The target is a DUF4878 domain-containing protein from a Deltaproteobacteria bacterium.

Target sequence: MKTYSTLLGGIVGLMVLLTSGCGRDLSTAQGVTEEFVDHHYVTFDLQKAKAYAVSLALDKVNDEIRLTTGQKIDASTQKPRVNYRLLEKKEGERRASFLFEGTIQSDDGSSFTRKWLIAARKEGGQWRVSNFSESD

Starting minibinder: EERASARELFEAFAELLEYIAEVARQAGPDAGRFSLDEVYDELSDASNGNYEEVFRDYLTRLARFLESDDFDEEEFERFLEEDLEDLRFLLEDD

The two are predicted to dock like this:
Amino acid sequence: MKTYSTLLGGIVGLMVLLTSGCGRDLSTAQGVTEEFVDHHYVTFDLQKAKAYAVSLALDKVNDEIRLTTGQKIDASTQKPRVNYRLLEKKEGERRASFLFEGTIQSDDGSSFTRKWLIAARKEGGQWRVSNFSESD
Amino acid sequence: EERASARELFEAFAELLEYIAEVARQAGPDAGRFSLDEVYDELSDASNGNYEEVFRDYLTRLARFLESDDFDEEEFERFLEEDLEDLRFLLEDD
């Protein structure tokens, strides 16, 4: 008889995979865009976000880095909790656009939503975020 | 009064940027008569504010080109060829 705790092990393994994000397919526009969104909007790791940005997006991230120079952001820094979901996408051969809804929860219990409109394009065979903007 | 579609707004914006590119190629001391504020107000009014933030991004980038002491025509043409096409793609169904 095969001794499988496969059902329980499978559930735990799936939960781990769902929580990591290291499984994103960076050969796709959506994979790159969600990596950027995670770094820019969720964890506030601007140096990592910068790696996925070009053009207007790169300029904006560089400005954000300059504005936060001298501020130490670490695990003890008070940060809002951010979740998001994809509302709409358009994907072409060399260009893509994505509309996200971000939900931002402050430590004081308040929460609100924003829309994030992301433009992406292929440069040198790699997808990159070329602009991002926020709207209501 | 109804507002222009996203496609019409993009076409107007792209034509304006192509015109500005041509003026920049021919720029002399009198090239500074252009007012980007008037263009922004006109586009914002035509859209009823619907694309204000998106247009602001690209107009801000344009303003940086025009205000630069060392205008880089190759970078501006790349902006027209790549960033305007991103904008067109983004706006076509919105």

Every structure and every effect on binding here is computed, not measured.

## Positions 50 and 61

We begin with N50->R and R61->Y. The binder's N50, in a loop, has no steady partner, while R61, on helix 3, lies against target L56 and pairs with D59.

Relative to the starting design, predicted binding improves, making this variant the incumbent. R50 forms a salt bridge with target E88, and Y61 rests against S55, L56 and D59. Either the new charge pair or the ring's broad surface could be responsible.

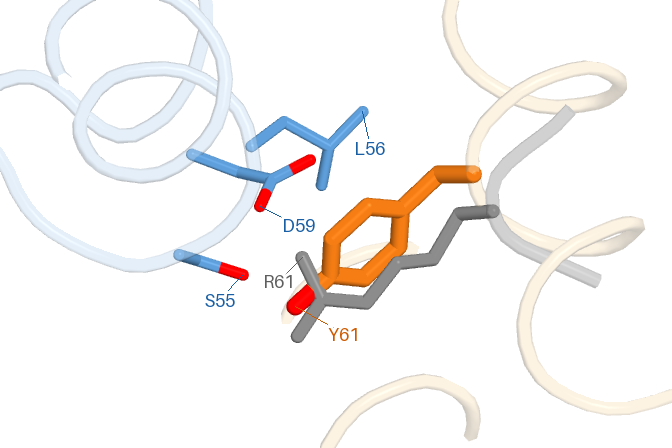
R61->Y beside target S55, L56 and D59, with the old side chain gray, the new one orange and target residues blue. Dashes in these pictures mark polar contacts in a single prediction; a bond that most other predictions lack is treated as absent in the text.

## Position 90

Next comes L90->F, on helix 4. The leucine touches target S97 and L117, and its backbone hydrogen-bonds to target K90.

Following this mutation, the binder should hold about as tightly as the incumbent, which stays. Phenylalanine still touches S97 and L117, but the backbone bond goes, as does binder Y51's contact with L117. Extra bulk seems to buy nothing.

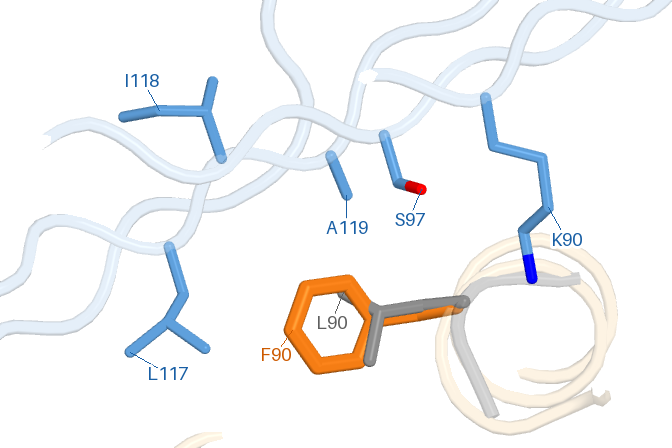
L90->F among target K90, S97, L117 and A119.

## Positions 9 and 90

Now we pair L9->F with L90->T. L9, on helix 1, has no steady target contact, and L90 again sits against target S97 and L117.

With both in place, predicted binding rises, and we keep them. T90 gives up the backbone bond but keeps the packing and hydrogen-bonds to S97. Binder R50 gains target L99 and E82 gains a salt bridge to target R121, while E85 slips from target R95. A small hydroxyl-bearing residue plausibly suits this partly polar spot, although F9, still without a partner, may contribute indirectly.

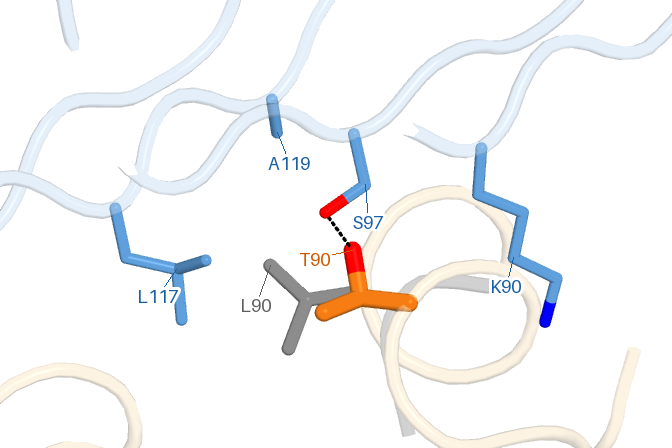
L90->T with target K90, S97, L117 and A119.

## Positions 78 and 90

Take R78->L with T90->R. In the incumbent, R78 on helix 4 has no stable partner, and T90 bonds to target S97 and touches L117.

This binder is predicted to underperform the incumbent by far, so we drop it. L78 finds no partner. R90 retains the packing without the hydrogen bond, and binder R50, Y51 and V54 lose their hold on target L99 or L117. A long, charged residue may disturb this greasy patch, but we cannot separate the two mutations.

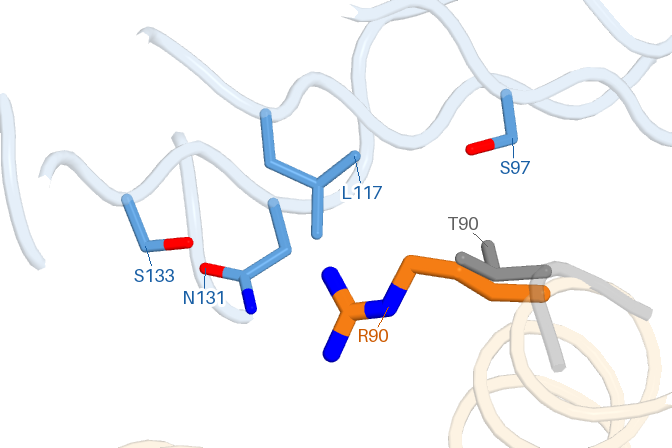
T90->R near target S97, L117, N131 and S133.

## Positions 83 and 85

D83->P and E85->H both lie on helix 4. D83 hydrogen-bonds to target S55, touches L56 and pairs with R121, whereas E85 only grazes target R95.

Here the mutations sharply lower predicted binding, and we discard them. No reliable bound arrangement emerges. Proline removes the carboxylate and tends to break helices, making it the likelier culprit, though histidine is not tested alone.

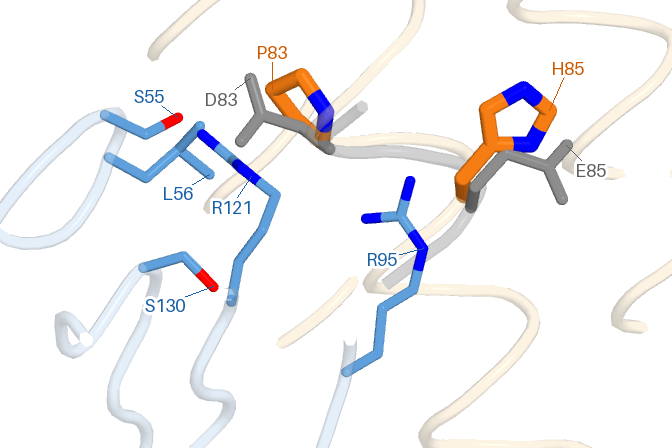
D83->P and E85->H with target S55, L56, R95, R121 and S130.

## Position 53, valine

Consider E53->V, on helix 3, where the glutamate just brushes target S133, E134 and S135.

Compared with the incumbent, this variant shows essentially no change in predicted affinity and is not kept. Valine is equally remote from those residues, and binder V54 loses target L117. The glutamate's charge apparently matters little.

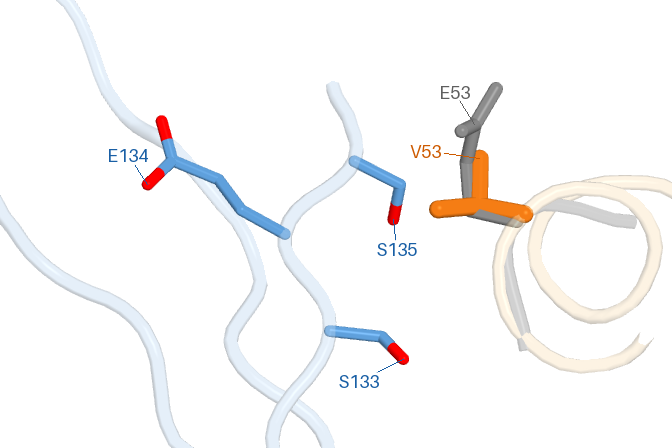
E53->V beside target S133, E134 and S135.

## Position 53, leucine

E53->L replaces that same glancing glutamate with a longer hydrophobic side chain.

Against the incumbent, computed binding remains about the same, so E53 stays. Leucine does reach target S135, while binder V54 again loses L117. Touching a small polar residue probably offers leucine little reward.

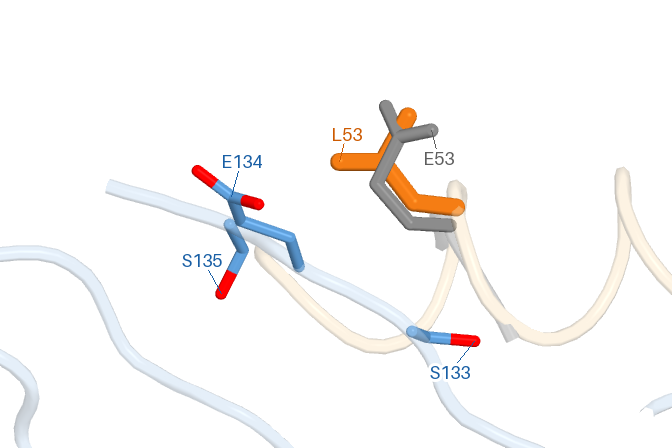
L53, from E53->L, near target S133, E134 and S135.

## Position 84

L84->I changes a helix 4 residue with no lasting target contact.

After this mutation, the binder is expected to bind about as tightly as before, and we retain leucine. Isoleucine has no partner either, as one might expect from so conservative a swap.

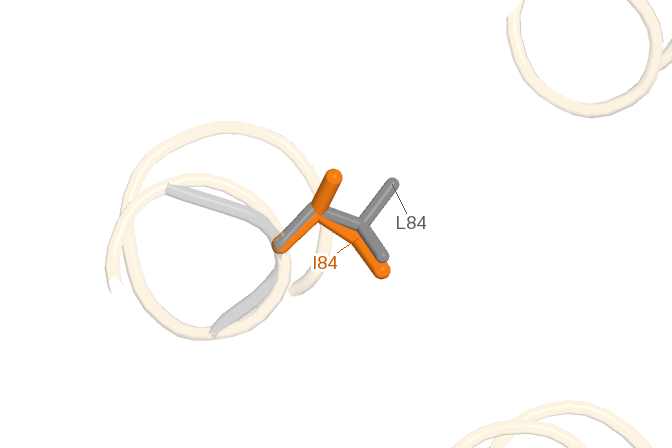
L84->I, with no target residue close enough to draw.

## Positions 51 and 78

Now Y51->E comes with R78->D. Y51, on helix 3, leans on target L117, and R78 has no steady partner.

With these in place, predicted binding falls steeply, and the incumbent stands. Neither new residue holds the target. Binder F89 gains target S97, but T90's hydrogen bond goes, along with the packing by R50 and V54. Replacing a ring with a charge beside L117 is a plausible cause, though D78 may share responsibility.

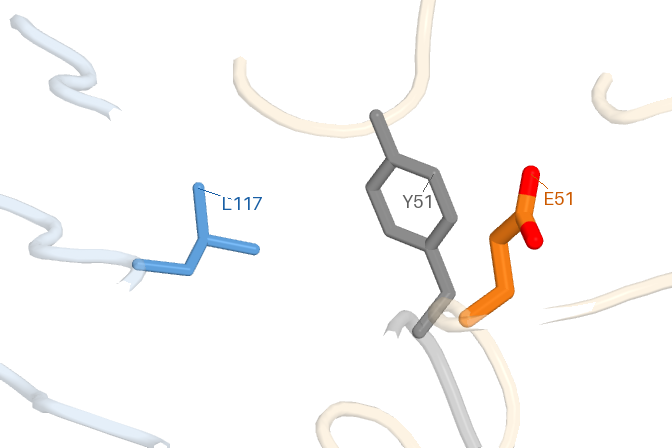
Y51->E beside target L117.

## Position 50

R50->W alters the loop arginine, which now rests on target L99.

The binder with tryptophan is predicted to underperform the incumbent, so arginine stays. W50 spreads across target L99, L117, S133 and S135, yet binder Y51 loses L117. Perhaps the large ring displaces its neighbor, or the positive charge near target E88 is missed. Touching more of the target is no guarantee of a gain.

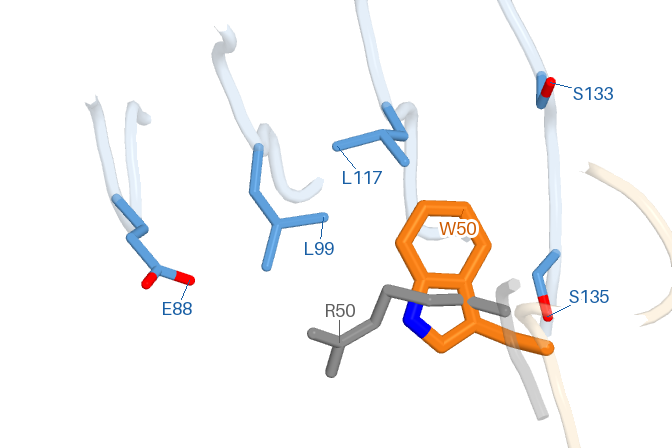
R50->W among target E88, L99, L117, S133 and S135.

## Position 85

E85->V revisits the glutamate that skims target R95.

Here the mutation keeps predicted binding roughly steady and is not adopted. Valine settles against R95, but this position seems peripheral, with no particular need for an acid.

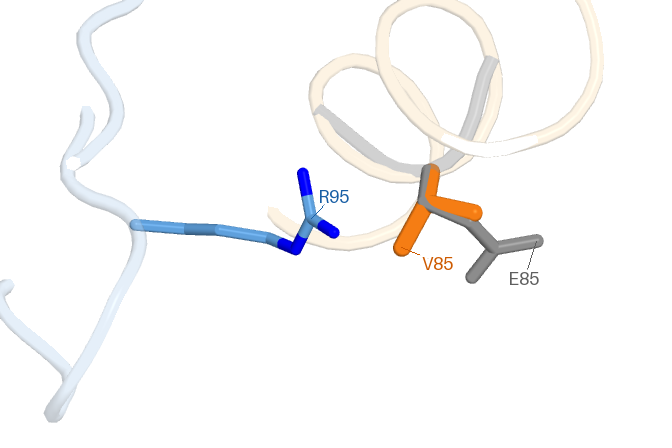
E85->V next to target R95.

## Position 36

L36->V shortens a helix 2 residue that makes no steady target contact.

In comparison with the incumbent, the variant shows a gain in predicted affinity and takes over. V36 has no target partner either, and binder V54 loses L117. The contacts do not explain this result.

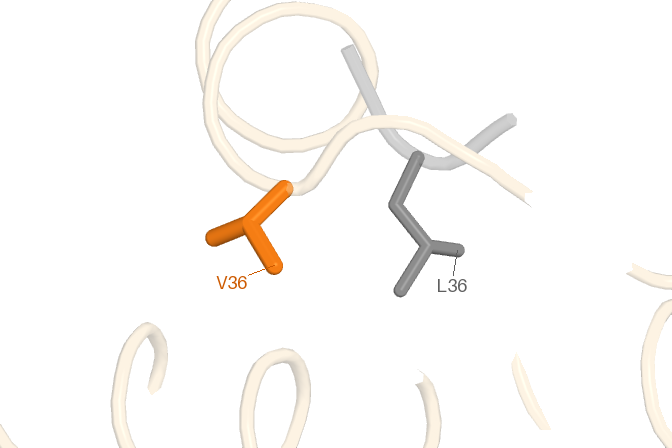
L36->V, with the old binder laid onto the new pose and no target residue close enough to draw.

## Position 57

D57->S replaces a helix 3 aspartate that pairs with target K60 and hydrogen-bonds to S133.

Relative to the incumbent, modelled binding is about unchanged, and D57 stays. Serine bonds to target N131 instead, while binder R78 picks up a salt bridge with target E123. These gains may offset the losses.

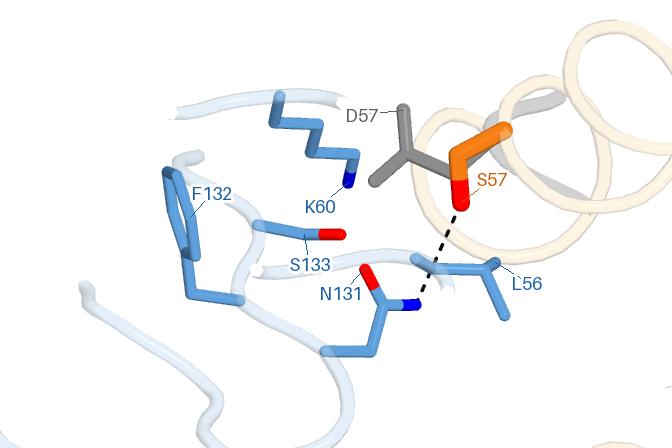
D57->S near target K60, N131 and S133.

## Positions 50 and 89

We turn to R50->M with F89->N. R50 now only skirts target E88, L99 and S135. F89, on helix 4, lies across target K90, E91, G92, R95 and A96, with a backbone hydrogen bond to K90.

Following these mutations, the binder is expected to bind far less tightly, and we leave them behind. No trustworthy complex is predicted. Small, polar asparagine probably cannot replace the ring's broad packing, although M50 may also cost something.

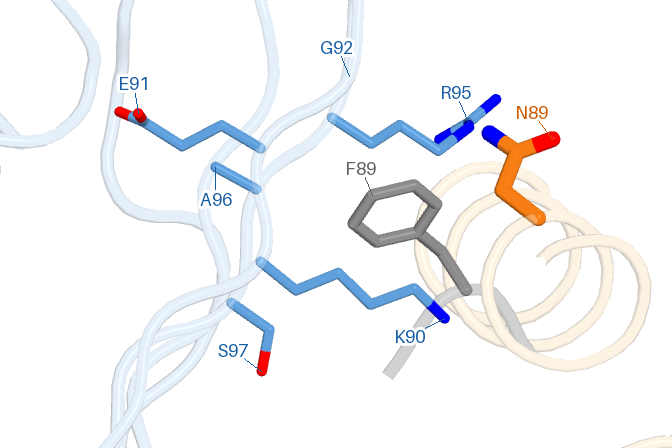
F89->N, laid onto the earlier design's pose, with target K90, E91, G92, R95, A96 and S97.

## Position 76

F76->L trims a helix 4 residue lacking any steady target partner.

With leucine in place, predicted binding rises, and we have a new incumbent. L76 makes no contact itself, but nearby R78 now hydrogen-bonds to target S55 and pairs with E123. Repacking within the binder may position that arginine better.

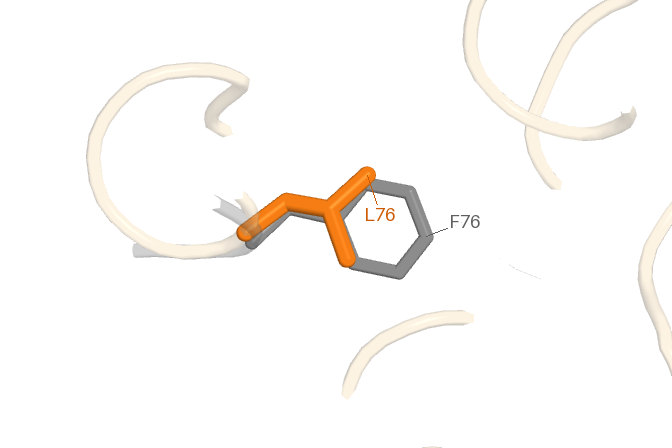
F76->L, with no target residue near enough to show.

## Position 45

D45->K reverses the charge of a loop residue with no stable target contact.

This binder roughly matches the incumbent in predicted binding, so we keep aspartate. Lysine also finds no partner, suggesting that charge matters little here.

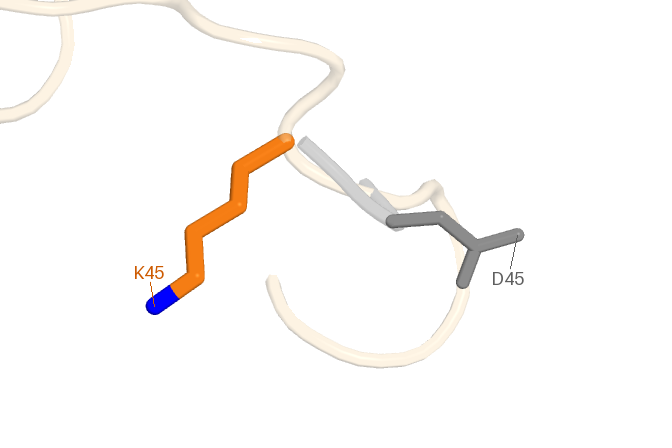
D45->K, with the old binder laid onto the new pose and no target residue within drawing range.

## What the target wants

Our best design carries L9->F, L36->V, N50->R, R61->Y, F76->L and L90->T. It is predicted to bind far better than the start, with a confidently modelled interface.

Final sequence: EERASAREFFEAFAELLEYIAEVARQAGPDAGRFSVDEVYDELSDASNGRYEEVFRDYLTYLARFLESDDFDEEELERFLEEDLEDLRFTLEDD

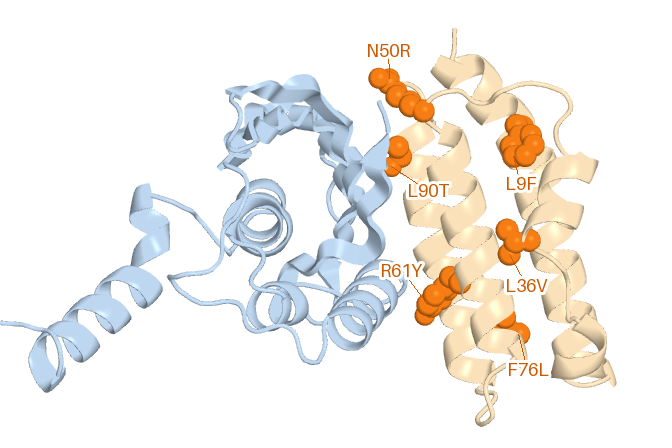
The final complex, with the target pale blue, the binder pale orange and side chains that differ from the start as orange spheres.

The predictions favor an interface built on binder helices 3 and 4. On helix 4, acidic E82, D83 and D86 meet target R95 and R121, and R78 reaches target S55 and E123. Aromatic F89 covers the stretch around target G92, and small, polar T90 bonds to target S97.

On helix 3, the favored design has rings on the target's leucines, with Y51 on L117, and Y58 and Y61 on L56. Binder R64 pairs with target D59 and D63, and position 57 accepts aspartate or serine. Smaller hydrophobic residues at binder positions 36 and 76 help without contacting the target, while the swaps tried alone at 45, 53, 84 and 85 change little.

The predictions disfavor tryptophan at binder position 50. They also argue against proline at 83, arginine at 90 and giving up the rings at 51 or 89, though each of those warnings comes from a paired mutation.